A binder that covers helices, strands and loops at once faces a mixed chemical problem. Nonpolar side chains gain from being buried, while every polar group taken away from water needs a new partner. The target here is an archaeal zinc-binding protein, possibly a single domain of it, and the binder is a nanobody. All structures and effects on binding described here come from prediction, not laboratory measurement.

Target sequence: MRVGVVICGANAERGMIMERAVELYSKKYFDRVIQFSACTVAPSPVILSMSGVEGKHLVSVNGCRSRCADLILNKNGVEPRMSVVMDDVIDRPLGKCESCTAFVFPDITEEEATRMAEAIGQAVEEASKD

Starting nanobody: QVQLVETGGGLVQPGGSLRLSCTASGFNSGFSISTWYRQAPGKQRELVAVIIVLIGYTNYTDSVRGRFTISRDNTKNMVYLQMNSLKPEDTAVYYCNVGGRHSWGQGTQVTVSS

Computed backbone of the complex, before any changes:
């Protein structure tokens, strides 16, 4: 049985943290998860059932407090078992999640990416329980 | 930042074939679902095909089953859609999505008309 991970990856600084976090968590969980983009669920939530994922085994991963992955799932009648929000994991203020035309990319730290990866992994462990 | 680039669309006659390609960068893996969607004028974007390479899983919407084949080359971060026996009803802009990407590319237009 695999956990579905529905990710809103965000943009700019948050996207950089998310990309590295996904690299880190996937090393441990690659054979236990199926990963979706939140934007593929929005137009066709049947993608979840077509992939063999049940709602009680879903994790949403949100790049900011707008909780876009949660909104998409809830709008389609799906409640994730666990929800991760980057702002609850990273202790410093982060830039806006929306697209940014400025190409100033602050250095993210490996610690931040690790914290985010650990949060995702803990959510996967919890969502794997019956 | 991830870019999704769809290519291979065009104008074909009914019964013809096209092969769509999609490139992406960033976090792509065999456990991430890869998809093709399509959107006809005035309609909602609809799922066409899915693939999860790690488990050898594919699935299709009923209207294309047996005519379309999705495949993925993880070493090149490429997803393909082979479309055979094309019908006018297949006319749409086709979009791919790979890995955990949260945005869509520009799509590639497929027009099937006699």
């Amino acid at each position: 049985m695999r956990v579905g991970v529905v990710i809103c990856g965000a943009n700019a600084e948050r996207g950089m943290i998310m990309e590295r976090a996904v690299e880190l968590y996937s090393k441990k969980y690659f054979d236990r998860v199926i990963q979706f983009s939140a934007c593929t669920v929005a137009p066709s939530p049947v993608i979840l059932s077509m992939s063999g994922v049940e709602g009680k085994h879903l994790v949403s991963v949100n790049g900011c407090r707008s909780r876009c992955a949660d909104l998409i799932l809830n709008k389609n009648g799906v409640e994730p078992r666990m929800s991760v929000v980057m702002d609850d994991v990273i202790d410093r203020p982060l830039g806006k999640c929306e697209s940014c035309t400025a190409f100033v990319f602050p250095d993210i730290t490996e610690e931040e990416a690790t914290r985010m990866a650990e949060a995702i992994g803990q959510a996967v462990e919890e969502a794997s329980k019956d | 930042q991830v870019q999704l680039v769809e290519t291979g669309g065009g104008l074909v006659q009914p019964g013809g074939s096209l092969r769509l390609s999609c490139t992406a960068s960033g976090f792509n893996s065999g456990f991430s679902i890869s998809t093709w969607y399509r959107q006809a004028p005035g309609k909602q974007r609809e799922l066409v095909a899915v693939i999860i390479v790690l488990i050898g899983y594919t699935n299709y919407t009923d209207s294309v089953r047996g005519r379309f084949t999705i495949s993925r080359d993880n070493t090149k971060n490429m997803v393909y859609l082979q479309m055979n026996s094309l019908k006018p009803e297949d006319t749409a802009v086709y979009y791919c999505n790979v890995g955990g990407r949260h945005s869509w590319g520009q799509g590639t237009q497929v027009t099937v008309s006699s």

Residues are numbered sequentially along each chain, not by an antibody scheme. Substitutions are always in the binder, whose three recognition loops are CDR1, CDR2 and CDR3. Each mutant is built on and compared with the template, the best design so far. The first template is the starting nanobody, which has no reliably predicted placement on the target.

N59S+S103Y shortens a polar side chain in CDR2 and puts an aromatic ring into CDR3, at positions with no assignable contacts. The mutant comes out behind in the prediction and is discarded. Its placement is just as uncertain, so contacts offer no explanation.

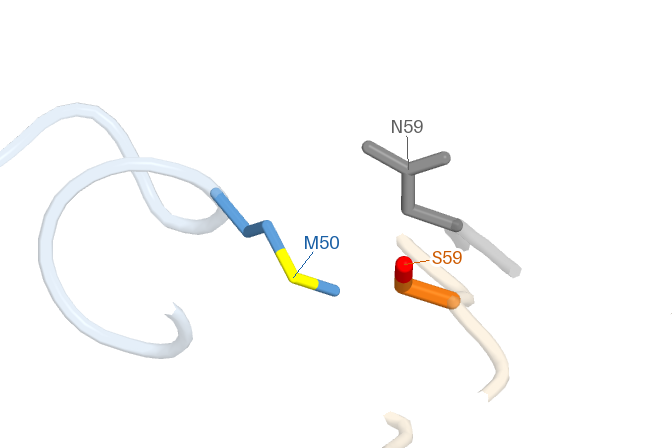
N59S beside target M50, with the old side chain in gray, the new one in orange and the target in blue. Throughout, dashed lines are the polar contacts of just the one model drawn; the discussion ignores those that don't recur across predictions.

S32N exchanges a CDR1 hydroxyl, also without a known partner, for an amide. Computed binding goes up, and the mutant becomes the template. The nanobody now takes a defined position, with N32 hydrogen-bonded to the backbone of target V33, a strand residue. Asparagine reaches farther than serine, which may let it fasten the loop to this strand.

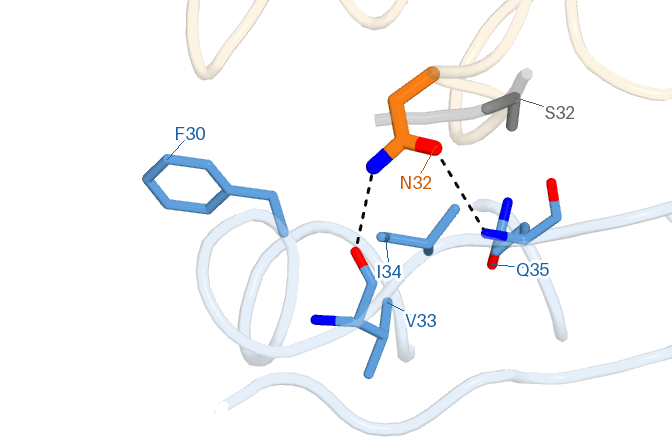
S32N with target F30, V33, I34 and Q35.

S103L places a branched hydrocarbon in CDR3, where serine only grazes target C39. The mutant underperforms badly in silico, and the defined placement disappears. Since tyrosine here was also part of a losing mutant, the loop may accommodate a small polar residue more easily than a bulky one.

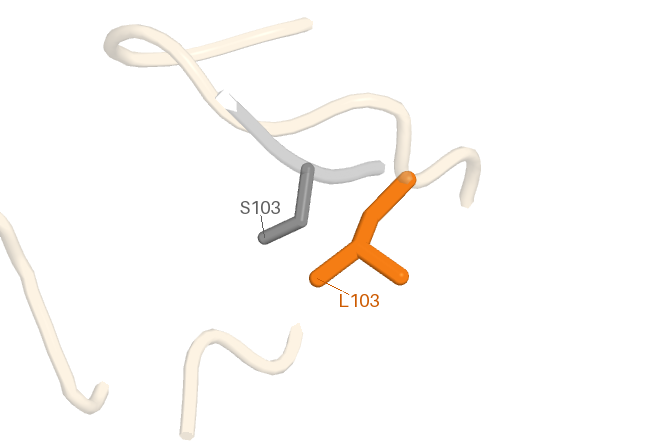
S103L, with no target residue near enough to be drawn.

I52T+Y57L alters two CDR2 contacts. Binder I52 rests against target I34, while Y57 lies on target M50 and S51 and hydrogen-bonds to the M50 backbone. The pair comes out behind in the prediction, again without a dependable placement. Threonine brings a hydroxyl to a nonpolar contact and leucine cannot make tyrosine's hydrogen bond, so either could be responsible.

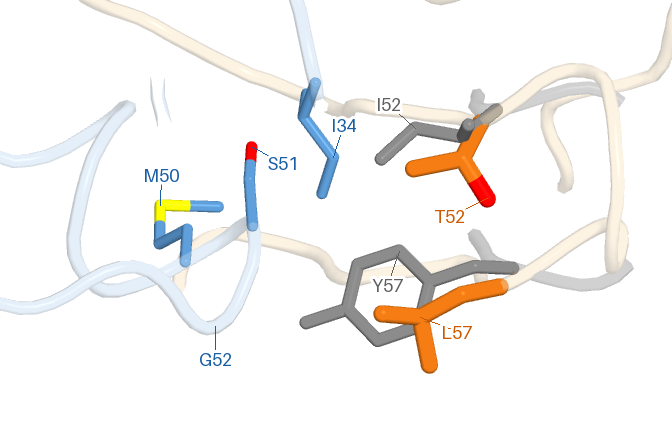
I52T and Y57L with target I34, M50, S51 and G52.

F27Y+I52L adds a hydroxyl to the CDR1 ring that contacts target E19 and E23, and moves the branch point of the side chain facing target I34. Computed binding is essentially unchanged, and the template stays. L52 still meets I34, but Y27 has no stable partner and binder Y57 loses its packing against target M50. Leucine appears to be an adequate stand-in for isoleucine.

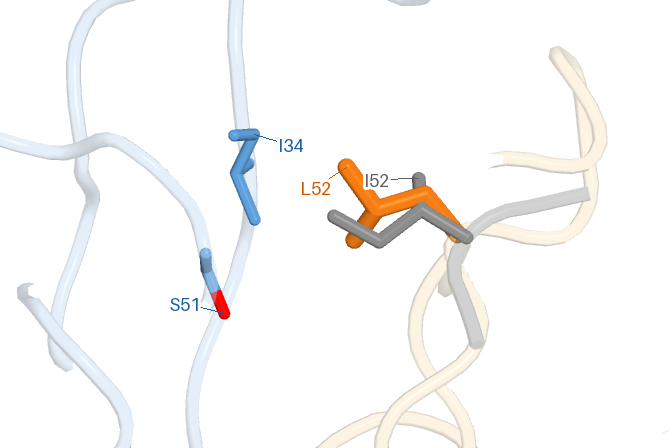
I52L with target I34 and S51.

Y57L+G100N+H102N combines a CDR2 substitution with two in CDR3. In the template, Y57 engages target M50 and S51, the G100 backbone hydrogen-bonds to target S37, and H102 contacts target I7, G9 and S37. This mutant outperforms the template in silico and replaces it.

Each new residue does less than its predecessor: L57 keeps S51, N100 brushes S37 and N102 keeps G9. Their neighbors do more. The binder's G99 backbone bonds to target Q35, and R101 trades its backbone bond to target S37 for contact with I7 and a bond to the G9 backbone. A repositioned CDR3 may explain the gain, though no one substitution can be credited.

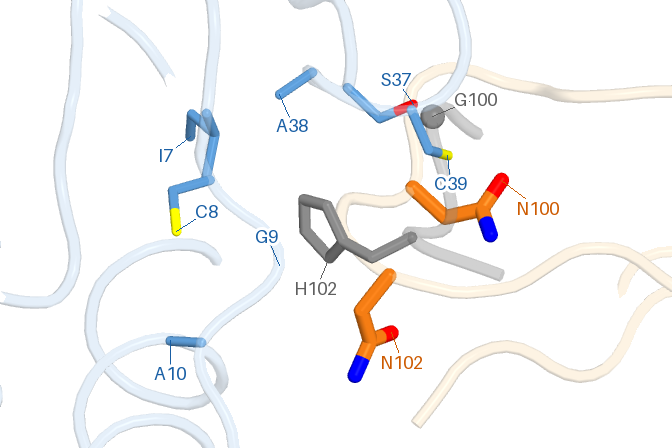
G100N and H102N with target I7, G9, S37 and neighboring residues.

I52V+N97D trims the CDR2 side chain lying on target I34 and S51, and gives a negative charge to the CDR3 residue against target T40. Computed binding goes down. Both positions keep their partners and binder T35 and L54 find new ones, but R101 loses a bond to the target G15 backbone and framework W104 leaves target C39. Looser packing by valine or the cost of shielding a carboxylate from water could account for the decline.

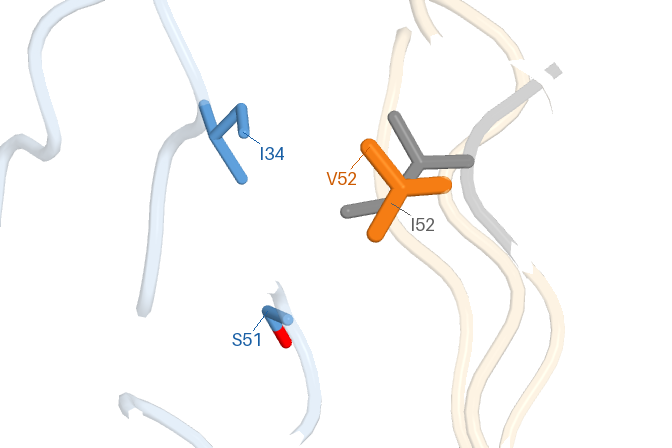
I52V with target I34 and S51.

N28T+R101S+N102A shrinks or reshapes three polar side chains. In CDR1, N28 hydrogen-bonds to target S26, and in CDR3, N102 touches target G9. R101 lies along target I7, G15, M18 and E19, bonds to the backbones of G9, A10 and G15, and forms a salt bridge with E19. The prediction puts this mutant behind. T28 moves against target E23 and A102 stays on G9, while S101 offers only a backbone bond to target S37. Losing arginine's network is a plausible cost, but it is not tested alone.

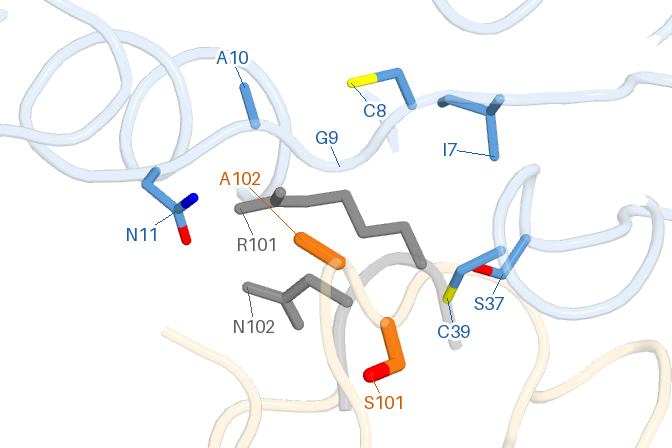
R101S and N102A with target I7, G9, A10, S37 and neighboring residues.

F31D+N59H replaces the CDR1 ring that rests on target V22, S26 and Q35, along with the CDR2 amide that contacts target M50 and bonds to its backbone. Computed binding drops steeply. Binder D31 finds no lasting partner, and H59 touches M50 without the hydrogen bond. Binder I33 also leaves target I34, and L57 leaves target S51. A short, charged side chain probably replaces the ring poorly, although the lost bond may matter too.

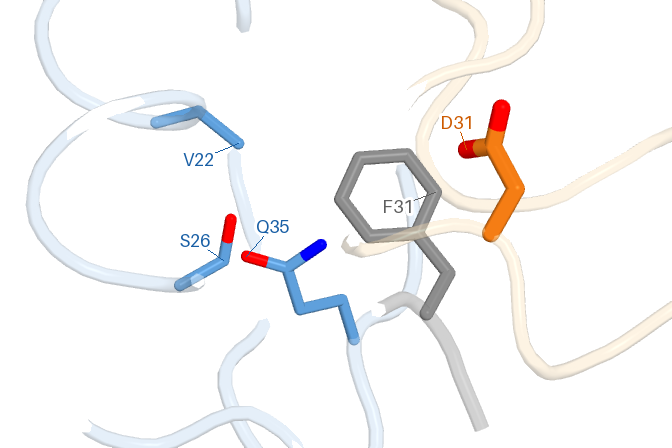
F31D with target V22, S26 and Q35.

F31K+I33L+I55N changes the same ring, the CDR1 isoleucine nestled among target I34, F36 and I47, and the CDR2 isoleucine against target R2. The mutant underperforms in silico. K31 merely skims target F30, L33 no longer reaches I47, and N55 hardly meets R2. Packing thins at all three positions, which likely explains the result without singling out a cause.

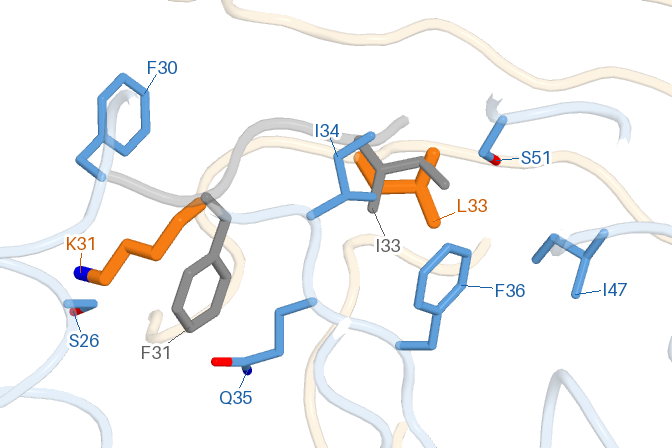
F31K and I33L with target F30, I34, F36, I47 and neighboring residues.

G30D introduces a carboxylate in CDR1, where glycine makes only glancing contact with target F30. It comes out far behind in the prediction. D30 holds no steady contact, and the interface shifts. Binder N32 and I33 gain bonds to target Q35, but I33 loses target I34, G99 loses its bond to Q35, and R101 loses target I7. The loop, as arranged in this template, may need glycine's small size or flexibility.

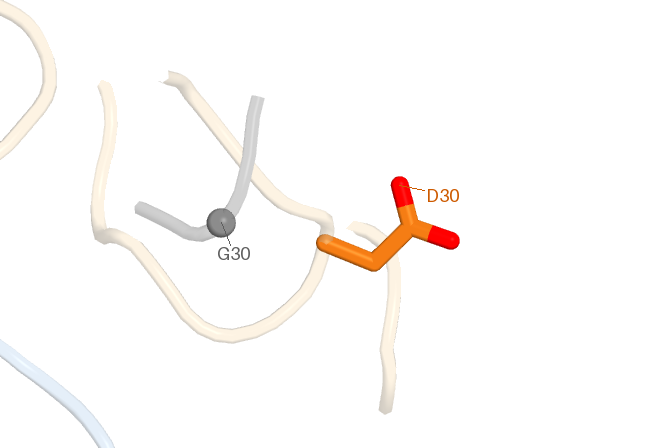
G30D, with the old binder laid onto the new pose and no target residue near enough to be drawn.

F31Y+R101Y puts tyrosine in place of both the ring on target V22, S26 and Q35 and the arginine whose network includes the salt bridge to target E19. Computed binding rises, making this the new template. Y31 only brushes target F30, and Y101 bonds through its backbone to target S37. Meanwhile binder N32 settles against F30, N100 reaches target I7, and G99 exchanges its bond to Q35 for a backbone-to-backbone bond with S37. The benefit may lie in how the two loops sit, since the tyrosines themselves touch little. The salt bridge, at least, is dispensable in this combination.

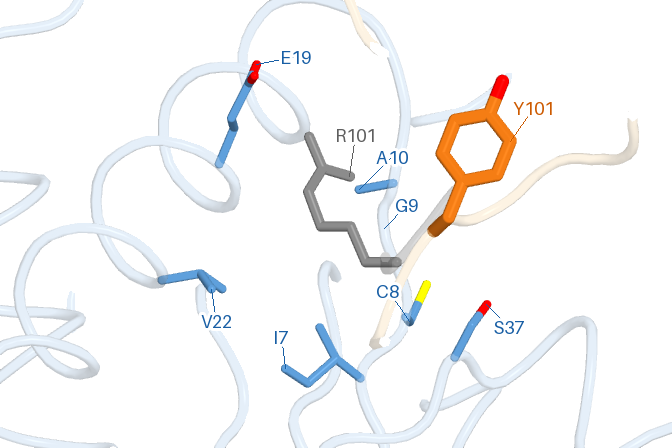
R101Y with target I7, G9, E19, V22, S37 and neighboring residues.

N97R+G99K brings two long, positive side chains into CDR3, where N97 contacts target T40 and G99 pairs with the target S37 backbone. The mutant falls far behind in the prediction and can no longer be placed with confidence. This stretch runs close to the target and probably lacks room for so much bulk and charge.

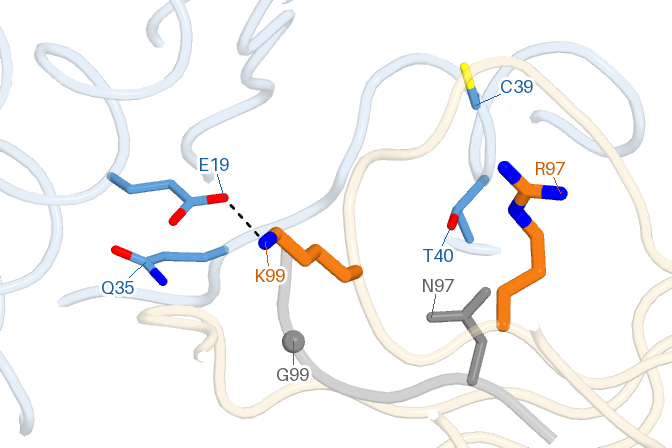
N97R and G99K with target E19, Q35, C39 and T40.

Y31L+G99A+Y101R removes the ring near target F30, adds a methyl group to the glycine paired with target S37, and restores arginine at the other position bonded to S37. In silico, it underperforms by a wide margin. L31 contacts target S26 and F30, and R101 keeps the backbone bond without recovering its earlier network. A99 touches target Q35 instead of pairing with S37, while binder N28 and N32 lose bonds to target E23 and the F30 backbone. Even a methyl group may disturb the pairing at position 99, though the other substitutions could share the blame.

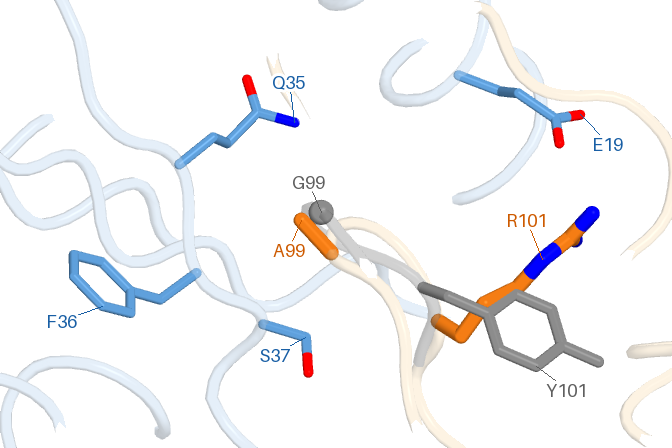
G99A and Y101R with target E19, Q35, F36 and S37.

L54K puts a positive charge on the CDR2 residue that lies against the acidic target D31. Computed binding goes down. K54 does form a salt bridge with D31 and also contacts target F30, but the bonds from binder N28 to target E23 and from N32 to the F30 backbone disappear. CDR3 contacts shift as well. An exposed ion pair competes with water and may be worth too little to repay the disturbance in CDR1.

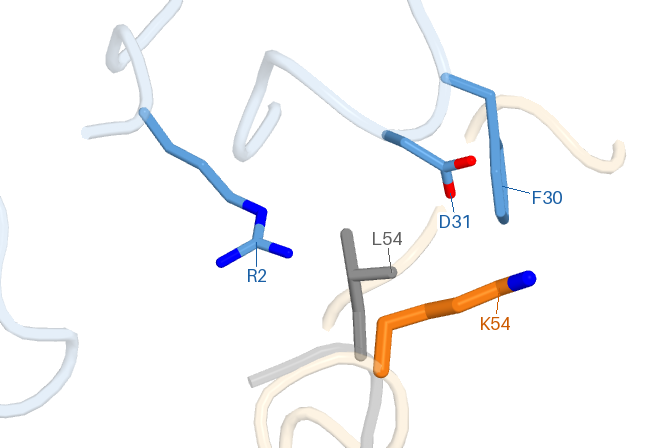
L54K with target R2, F30 and D31.

G30D returns on the present template, where glycine again just grazes target F30. This time the mutant comes out level in the prediction, and glycine is retained. D30 lies against F30, while binder N28 loses its bond to target E23. The contrast with the earlier result suggests that tolerance at position 30 depends on how the surrounding loops are arranged.

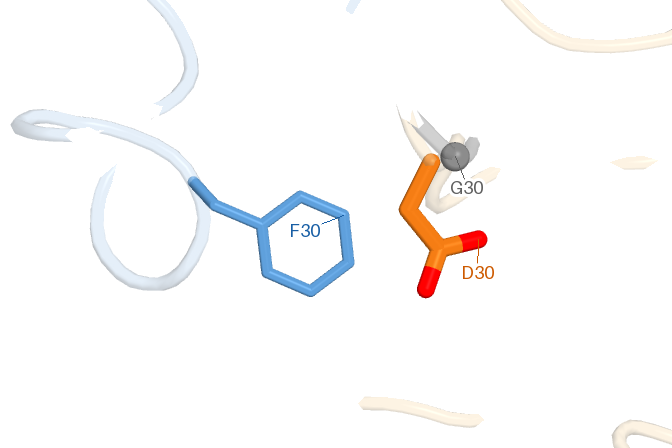
G30D with target F30.

N59V+Y101W removes the amide bonded to the target M50 backbone and enlarges the aromatic residue whose backbone bonds to target S37. Computed binding falls sharply. W101 spreads across target I7, G9, M18, E19 and V22, but the S37 bond is gone, and V59 touches M50 with no hydrogen bond. Binder N28 and N32 also switch partners. Broader packing apparently fails to compensate for the lost polar anchors.

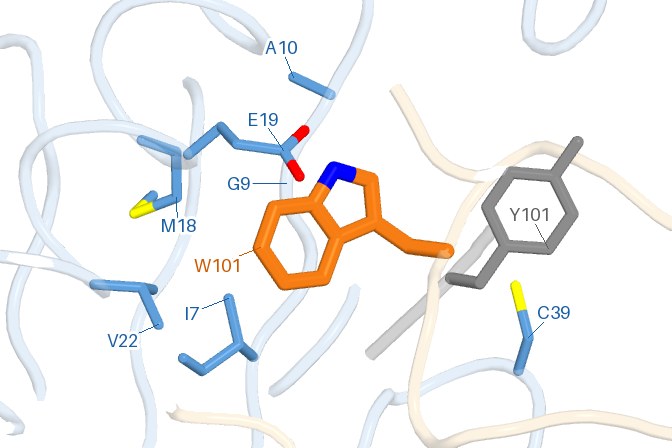
Y101W with target I7, G9, M18, E19, V22 and neighboring residues, the old binder laid onto the new pose.

Y101G strips the side chain from that same residue bonded to target S37. The mutant underperforms in silico. G101 makes only faint contact with target S37 and C39, and CDR1 rearranges, with N28 losing its bond to target E23 and N32 leaving target F30. Although tyrosine's bond uses only its backbone, a side chain here may help hold that backbone in position.

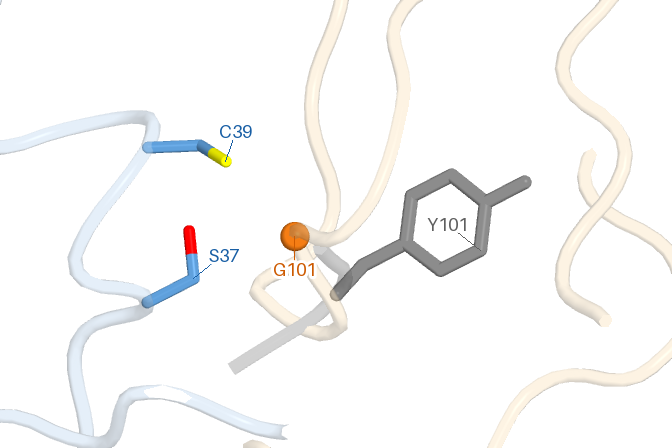
Y101G with target S37 and C39.

The best design overall is therefore the template carrying F31Y+S32N+Y57L+G100N+R101Y+H102N. It comes out far ahead of the starting nanobody in the prediction, although confidence in its interface is only moderate.

Final nanobody: QVQLVETGGGLVQPGGSLRLSCTASGFNSGYNISTWYRQAPGKQRELVAVIIVLIGLTNYTDSVRGRFTISRDNTKNMVYLQMNSLKPEDTAVYYCNVGNYNSWGQGTQVTVSS

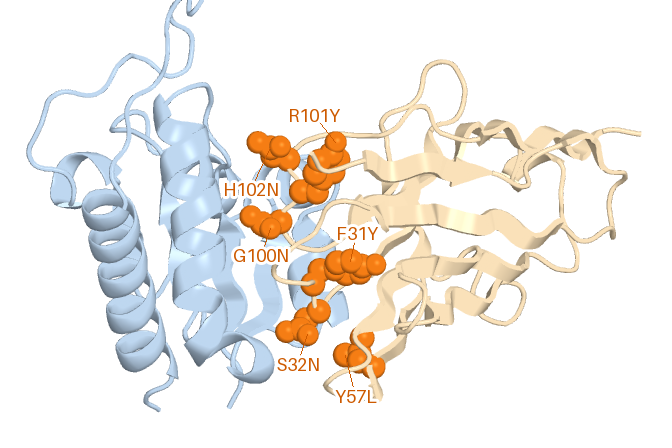
The whole final complex, with the target in pale blue, the binder in pale orange and the side chains that differ from the start as orange spheres.

For this target, the predictions favor a binder that hydrogen-bonds to exposed backbone and packs against the nonpolar surface nearby. The best-supported choice is asparagine at binder position 32, which bonds to the backbones of target F30 and V33. Binder N59 reaches the backbone of target M50, N28 bonds to target E23, and G99 and Y101 use their own backbones to hold target S37. N97, N100 and N102 lie against target T40, I7 and G9, respectively.

The modelled packing calls for branched aliphatic side chains: binder I33 on target I34, F36 and I47, isoleucine or perhaps leucine at 52 on I34, and L54, I55 and L57 on target D31, R2 and S51. The framework contributes too, with binder Y37 and W104 on target T40 and L47 on target I47 and M50. An aromatic residue at binder position 31 and glycine at 99 appear preferable, though that evidence comes only from combined substitutions.

The predictions discourage bulk at binder positions 99 and 103, new charges at 54 and 97, glycine at 101, and giving up the amide at 59. An added salt bridge or a larger contact patch is not favored when it comes at the expense of the hydrogen bonds that position the loops.